The target is Doc (death on curing), a toxin from Gemmataceae, and the sequence used may be just one domain of it. The site consists of its N-terminal strand and the adjoining faces of its helices.

Target: MSFDVSANAREDVAAAIRVYNTHPEPNGGALLAEIEAAFVRIAEMPRLCSPVEDGVPGCEIREYFIERFRQRVIYLMNGDDVLVVAVVHATRRTGAWHRNLPTDPPAGAS

Starting binder: GLEITISFSEFSKSEFLFALELALRIWIGSPPPFDSFSISRDPETGKGSITIRSASEKDAALEEKLRKLAEKIAEAVRKRIAERLQ

Structure prediction before any mutation:
């Protein structure tokens, strides 16, 4: 099994941390800790997390929901391999993260 | 781009998860030293690898910096393995 984090997911994480660090009570470090815990949980049991409701036909896409920060950690399965594709706030519109998907399947998906 | 892979002949699920947390913490550091990473483990053999990637290249100093970082990650993982096997 492999666990990959895409460059787009990295940018999502960095942007979210910057937002929470502009609050009067900066919480970016707590968000990072929750994202770390989410990645570990996904890696431990990737199919216990729910499939997304805004998925794409032909792809196995699941999410881990970080309740405290209302963040969806969205990842693509390829067999037992995991690719984290996005980290988006629950209020973002349906399918806002679809542009983060690879234009072609990952090498392991083919 | 630059890609550095470190392999382990003994890489339990515990070390896989440790490497994942470590890589994420370094990746979030300012400035980030690499653009993406992957952690792989073969459950049948117990072998694994850590790969770090940068879209930047052409700079020998950057390549050496990434190699030193990869070795730092590998050393932390090997220390964890030794602690488990005590």
């Amino acid at each position: 099994m492999s666990f990959d984090v895409s460059a787009n997911a990295r940018e999502d994480v960095a942007a979210a941390i910057r937002v929470y660090n502009t609050h009067p009570e900066p919480n970016g470090g707590a968000l990072l800790a929750e994202i770390e815990a989410a990645f570990v949980r996904i890696a431990e049991m990737p199919r216990l997390c729910s499939p997304v409701e805004d998925g794409v036909p032909g792809c196995e896409i699941r999410e881990y929901f970080i309740e405290r920060f209302r963040q969806r950690v969205i990842y693509l399965m390829n067999g037992d391999d995991v690719l984290v594709v996005a980290v988006v706030h629950a209020t973002r519109r349906t399918g806002a993260w679809h542009r983060n998907l690879p234009t072609d399947p990952p090498a392991g998906a083919s | 781009g630059l890609e550095i892979t470190i392999s382990f002949s003994e890489f339990s699920k515990s070390e896989f998860l440790f490497a994942l947390e470590l890589a994420l913490r370094i990746w979030i550091g300012s400035p980030p030293p690499f653009d993406s990473f992957s952690i792989s483990r073969d459950p049948e053999t117990g072998k694994g690898s850590i790969t770090i990637r940068s879209a930047s290249e052409k700079d020998a100093a950057l390549e050496e910096k990434l190699r030193k970082l990869a070795e730092k990650i590998a050393e932390a993982v090997r220390k964890r393995i030794a602690e488990r096997l005590q």

The binder lays its first helix across this site and pairs its second strand with the target's strand. However plausible they look, all structures and binding effects here are computed, not measured. Each mutant changes the binder and is compared with the running best, initially the starting design.

What does p.Leu17Met + p.Ser40Glu do?

Prediction: The pair is computed to be unfavorable. In the helix, Met17 keeps leucine's contacts with target Val40 and Glu44 and adds Ala43, while Glu40 on the strand still meets target Ser2. These contacts do not explain the setback.

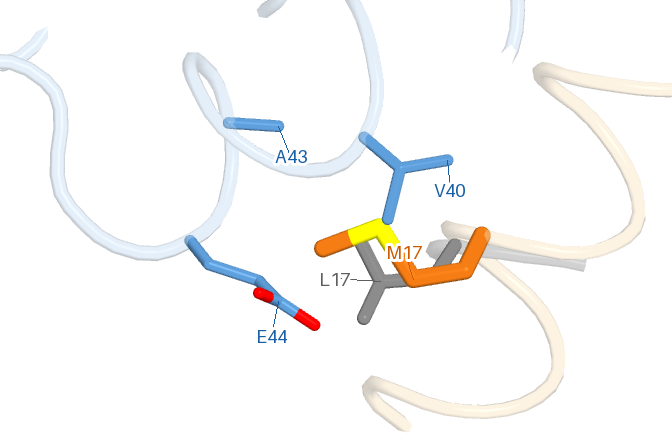
p.Leu17Met near target Val40, Ala43 and Glu44, with the old side chain gray, the new one orange and target residues blue. Only one of the repeated predictions is pictured each time, with dashes for its possible hydrogen bonds; the description keeps to bonds found in a majority of the models.

How does p.Ala55Ser fare?

Prediction: It is predicted to be tolerated, with no real gain, and is not kept. Neither residue makes lasting contact with the target from this loop.

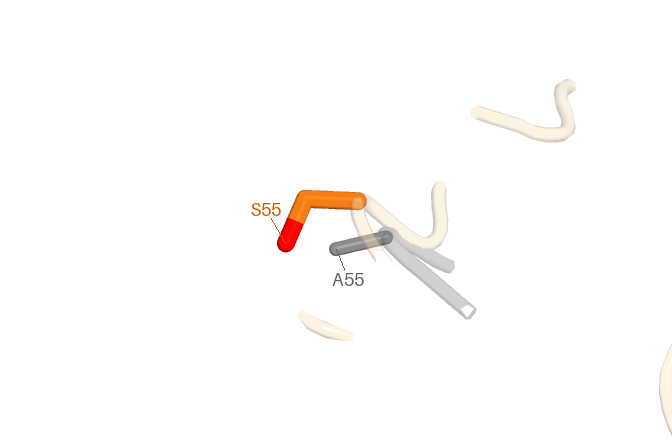
p.Ala55Ser, with no target residue close enough to draw.

What about p.Trp27Met, in the helix?

Prediction: This change is predicted to be strongly advantageous and enters the running best. Tryptophan touches target Val5, Ala9 and Arg10; methionine gives up Ala9. A flexible nonpolar chain probably fits here more easily than a broad, rigid ring.

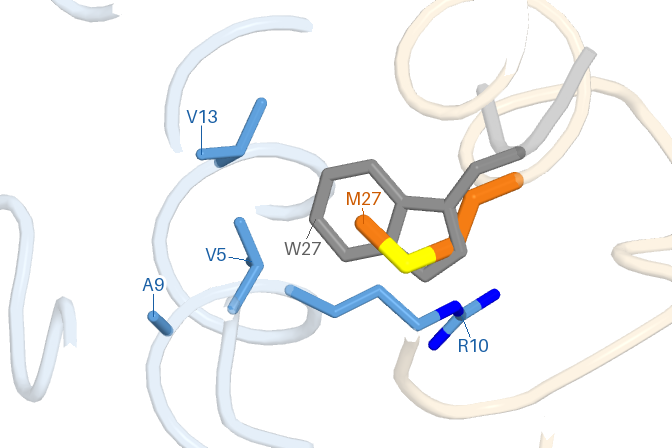
p.Trp27Met near target Val5, Ala9, Arg10 and Val13.

What follows from p.Ser38Val, on the pairing strand?

Prediction: The mutant is computed to be highly unfavorable. Valine still touches target Asp4 but cannot make serine's hydrogen bond to it, a likely cost. Although contacts form elsewhere, binder Leu24 also loses target Leu32 and Ile35.

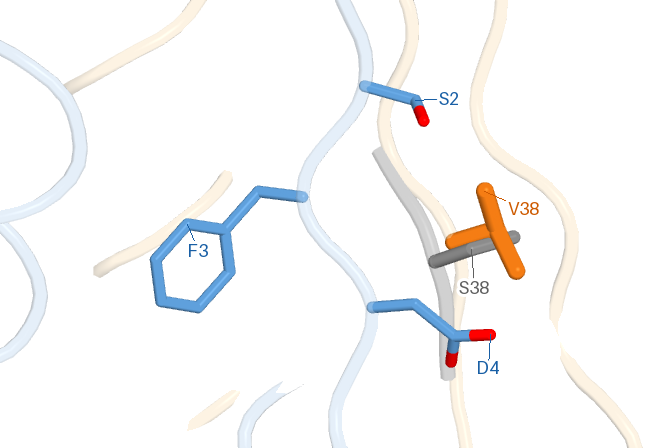
p.Ser38Val near target Ser2, Phe3 and Asp4.

And p.Glu21Val, back in the helix?

Prediction: Valine is predicted to be advantageous and is carried forward. Binder Glu21 touches target Val40 but lies near the negative charge of target Glu36. Valine rests against Glu36 instead, presumably relieving the repulsion.

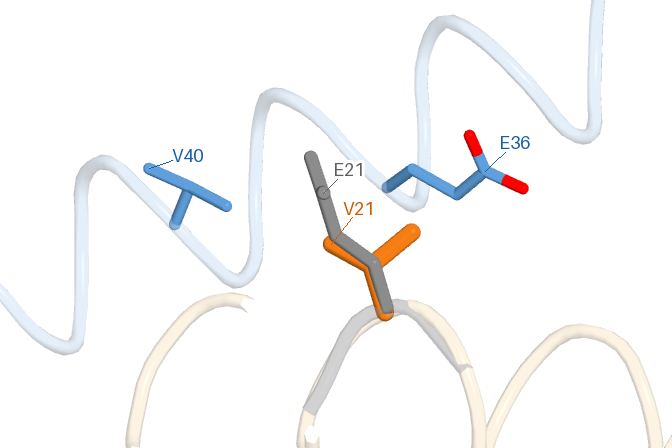
p.Glu21Val near target Glu36 and Val40.

How does p.Met27Gln compare?

Prediction: Glutamine is predicted to be damaging. It touches target Arg10 as methionine does, but binder Arg53 loses its salt bridge to target Asp4. A polar amide may suit this position less than a nonpolar chain of similar length.

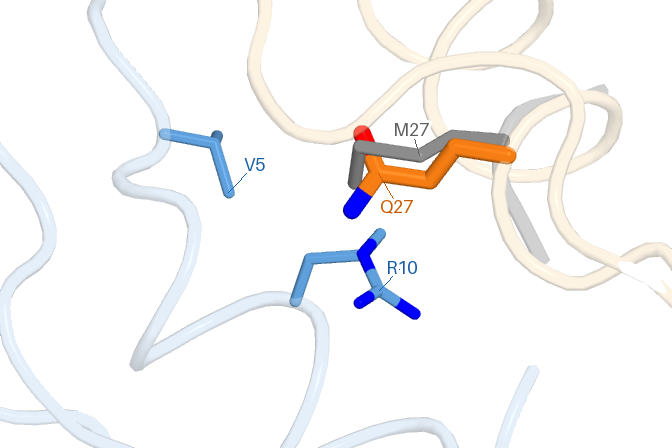
p.Met27Gln near target Val5 and Arg10.

What happens with p.Arg41Tyr, on the strand?

Prediction: The change is computed to be neutral and is left behind. The backbone hydrogen bond to target Met1 survives, and the ring adds contact with that residue to no clear benefit.

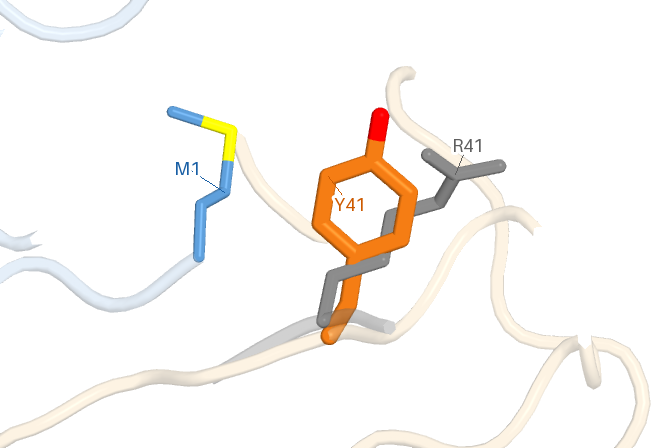
p.Arg41Tyr beside target Met1.

What comes of p.Phe16Lys + p.Ser38Asn?

Prediction: Together they are predicted to be severely damaging, and no reliable bound arrangement emerges. Binder Phe16 normally covers target Met1 and Phe3, and Ser38 adjoins target Asp4. A charge on that nonpolar patch could be costly, but neither change is tested alone.

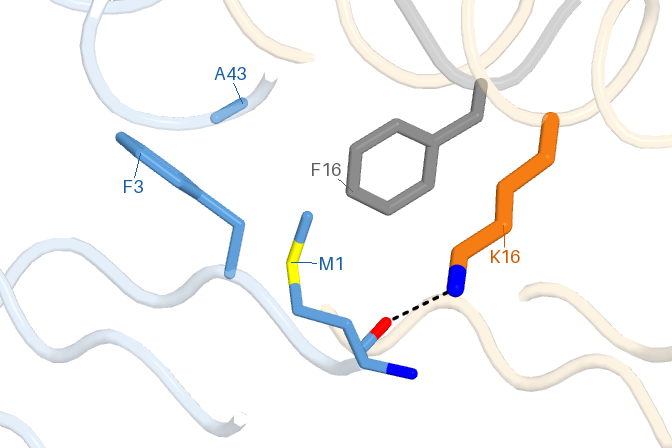
p.Phe16Lys near target Met1, Phe3 and Ala43.

How about p.Leu20Ile + p.Arg41Leu?

Prediction: This pair is computed to be favorable, and both changes join the running best. Ile20 retains leucine's contacts with target Phe3 and Phe39. Leu41 keeps the backbone bond to target Met1 and also nestles against that residue, which binder Lys13 now touches too. Snugger nonpolar packing may help, though the credit cannot be divided.

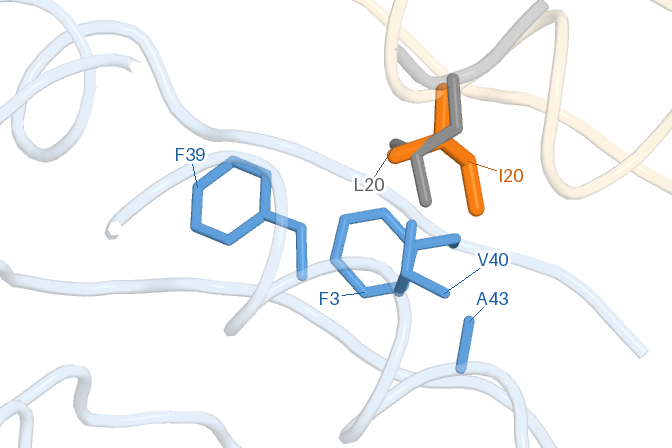
p.Leu20Ile near target Phe3, Phe39, Val40 and Ala43.

What is the effect of p.Ser40Gly?

Prediction: Glycine is predicted to be tolerated, without improvement, so serine stays. Either residue only grazes target Met1 and Ser2, suggesting that this side chain contributes little.

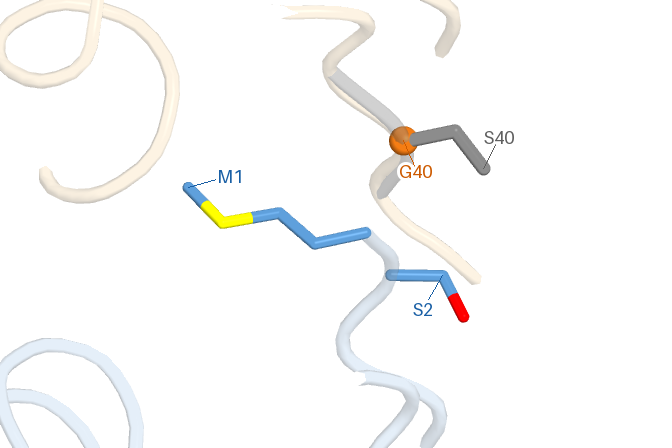
p.Ser40Gly near target Met1 and Ser2.

Where does p.Met27Trp + p.Ser40Tyr lead?

Prediction: The combination is computed to be unfavorable. Tryptophan reaches target Val5 and Ala9 as well as Arg10, but binder Ile28 loses target Ala14, and Tyr40 hardly meets the target. This agrees with the earlier preference for methionine, although tyrosine may share the blame.

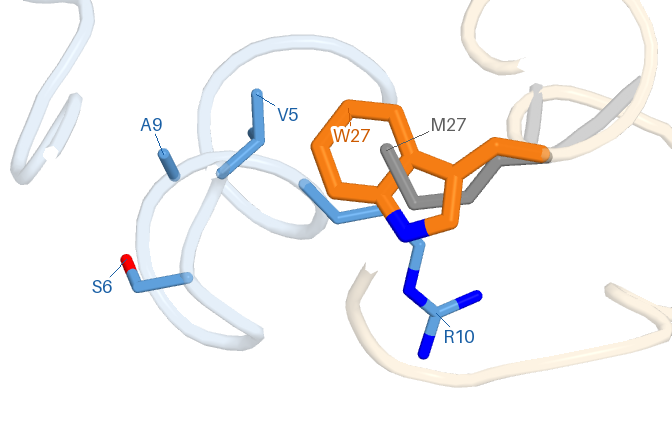
p.Met27Trp near target Val5, Ser6, Ala9 and Arg10.

What does p.Phe37Leu do on the strand?

Prediction: It is predicted to be damaging. Phenylalanine lies against target Val5 and shares a backbone hydrogen bond with it. Leucine loses both interactions and merely brushes target Phe3 and Asp4, so the ring may help hold the strands together.

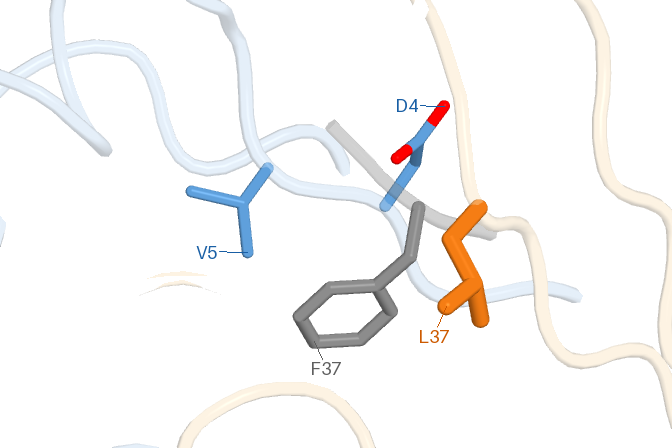
p.Phe37Leu near target Asp4 and Val5.

And p.Leu17Asn + p.Ile39Tyr?

Prediction: This mutant is computed to be strongly unfavorable. Asn17 turns leucine's contact with target Glu44 into a hydrogen bond and touches target Val40. Tyr39 keeps the backbone bond to target Phe3 and adds packing there. However, binder Lys13 and Leu41 lose target Met1, and binder Phe16 loses target Ser2. Disturbing the target's N-terminus may outweigh the gains.

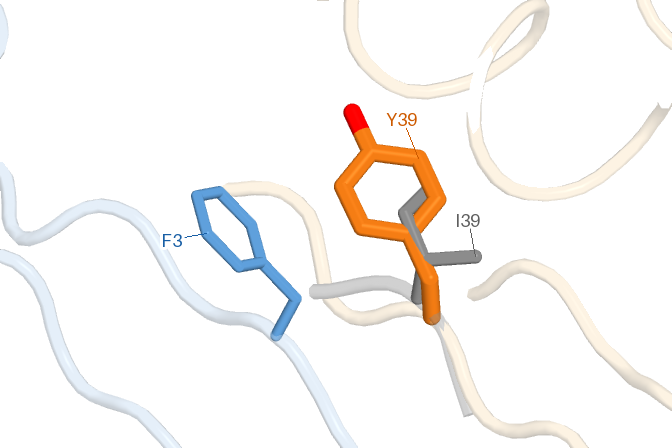
p.Ile39Tyr beside target Phe3.

How does p.Phe16Met turn out?

Prediction: Methionine is predicted to be tolerated, about level with the running best, and is not adopted. It covers target Met1, Ser2 and Phe3 as phenylalanine does, so nonpolar bulk seems sufficient without a ring.

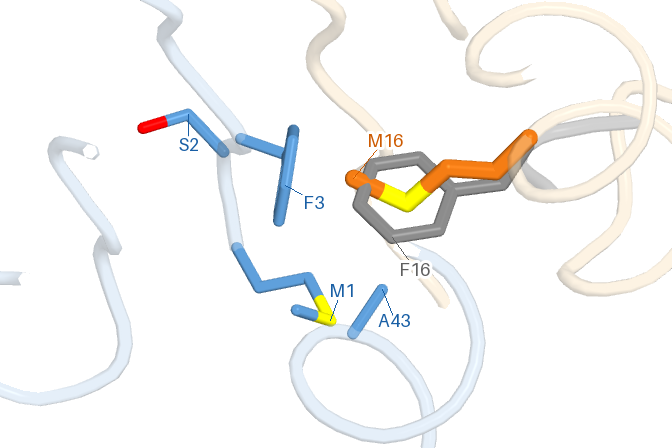
p.Phe16Met near target Met1, Ser2, Phe3 and Ala43.

What results from p.Phe37Lys + p.Ser40Met?

Prediction: The pair is predicted to be very damaging, leaving the binder without a dependable placement. Lysine replaces the ring against target Val5, while methionine replaces a serine that scarcely meets the target. Lysine is the likelier cause, given the result with Leu37, but is not isolated.

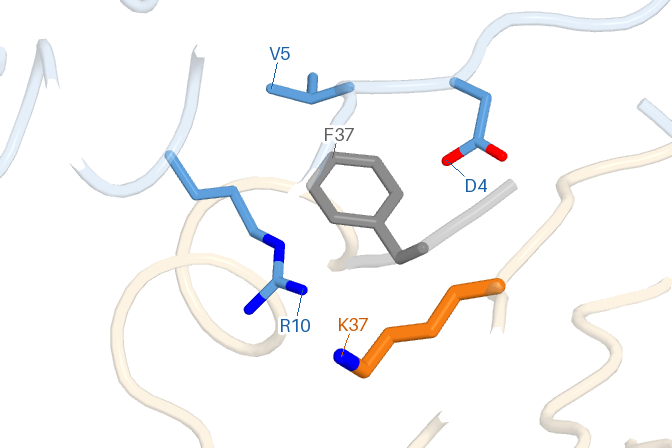
p.Phe37Lys near target Asp4, Val5 and Arg10.

What of p.Met27Gln + p.Leu41Asn?

Prediction: These changes are computed to be unfavorable. Gln27 still touches target Arg10, while Asn41 keeps the backbone bond to target Met1 but loses leucine's packing there. Glutamine alone already sets back an earlier design, so asparagine's share is uncertain.

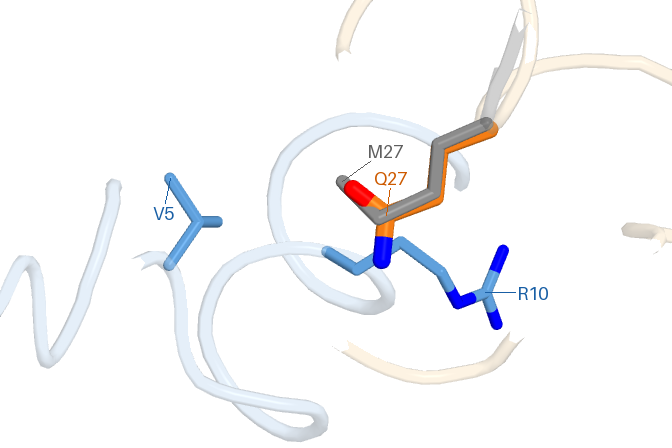
p.Met27Gln near target Val5 and Arg10.

How does p.Ile28Val + p.Arg53Tyr fare?

Prediction: The mutant is predicted to be tolerated, with no net gain, and is not kept. In the helix, Val28 retains target Val13 and Leu32 and trades Ala14 for Ile17. On the third strand, Tyr53 gives up arginine's salt bridge to target Asp4, which therefore seems dispensable here.

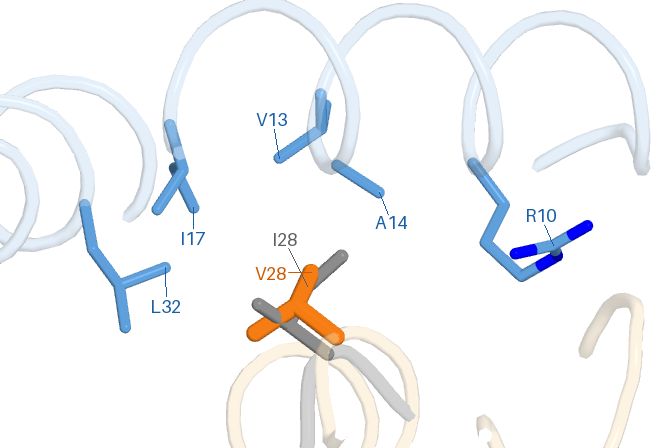
p.Ile28Val near target Arg10, Val13, Ala14, Ile17 and Leu32.

The overall best design carries p.Leu20Ile + p.Glu21Val + p.Trp27Met + p.Arg41Leu. It is computed to be far more favorable than the start, and its interface is modelled with confidence.

Final binder: GLEITISFSEFSKSEFLFAIVLALRIMIGSPPPFDSFSISLDPETGKGSITIRSASEKDAALEEKLRKLAEKIAEAVRKRIAERLQ

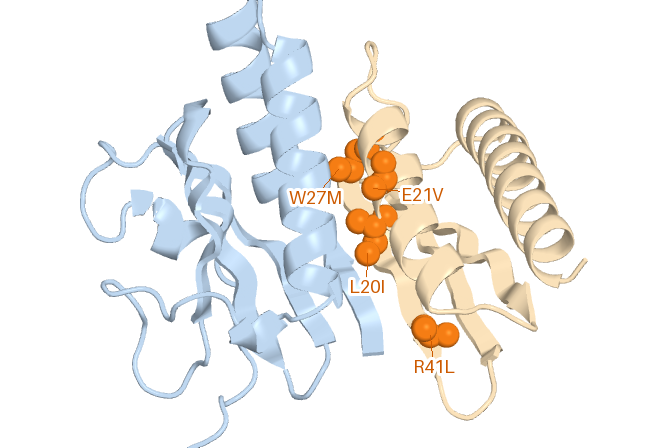
The final complex, with the target pale blue, the binder pale orange and side chains that differ from the start as orange spheres.

What, then, does this target want? The predictions favor a binder strand whose positions 37, 39 and 41 form backbone hydrogen bonds with target Val5, Phe3 and Met1. They favor phenylalanine at binder position 37 and serine at 38, beside target Asp4. Leucine at 41 is supported jointly with isoleucine at 20.

Along the binder helix, they favor mostly nonpolar side chains: phenylalanine or methionine at 16, valine at 21, methionine at 27, and isoleucine or perhaps valine at 28. Binder Leu24, against target Leu32, Ile35 and Phe39, and binder Arg25, salt-bridged to target Glu36, also carry the modelled interface but are never varied.

The predictions argue against a negative charge at binder position 21, tryptophan or glutamine at 27, leucine at 37 and valine at 38. Lysine at 16 or 37 and tyrosine at 39 are suspect, though tested only alongside other changes. Extra contacts alone do not ensure better predicted binding.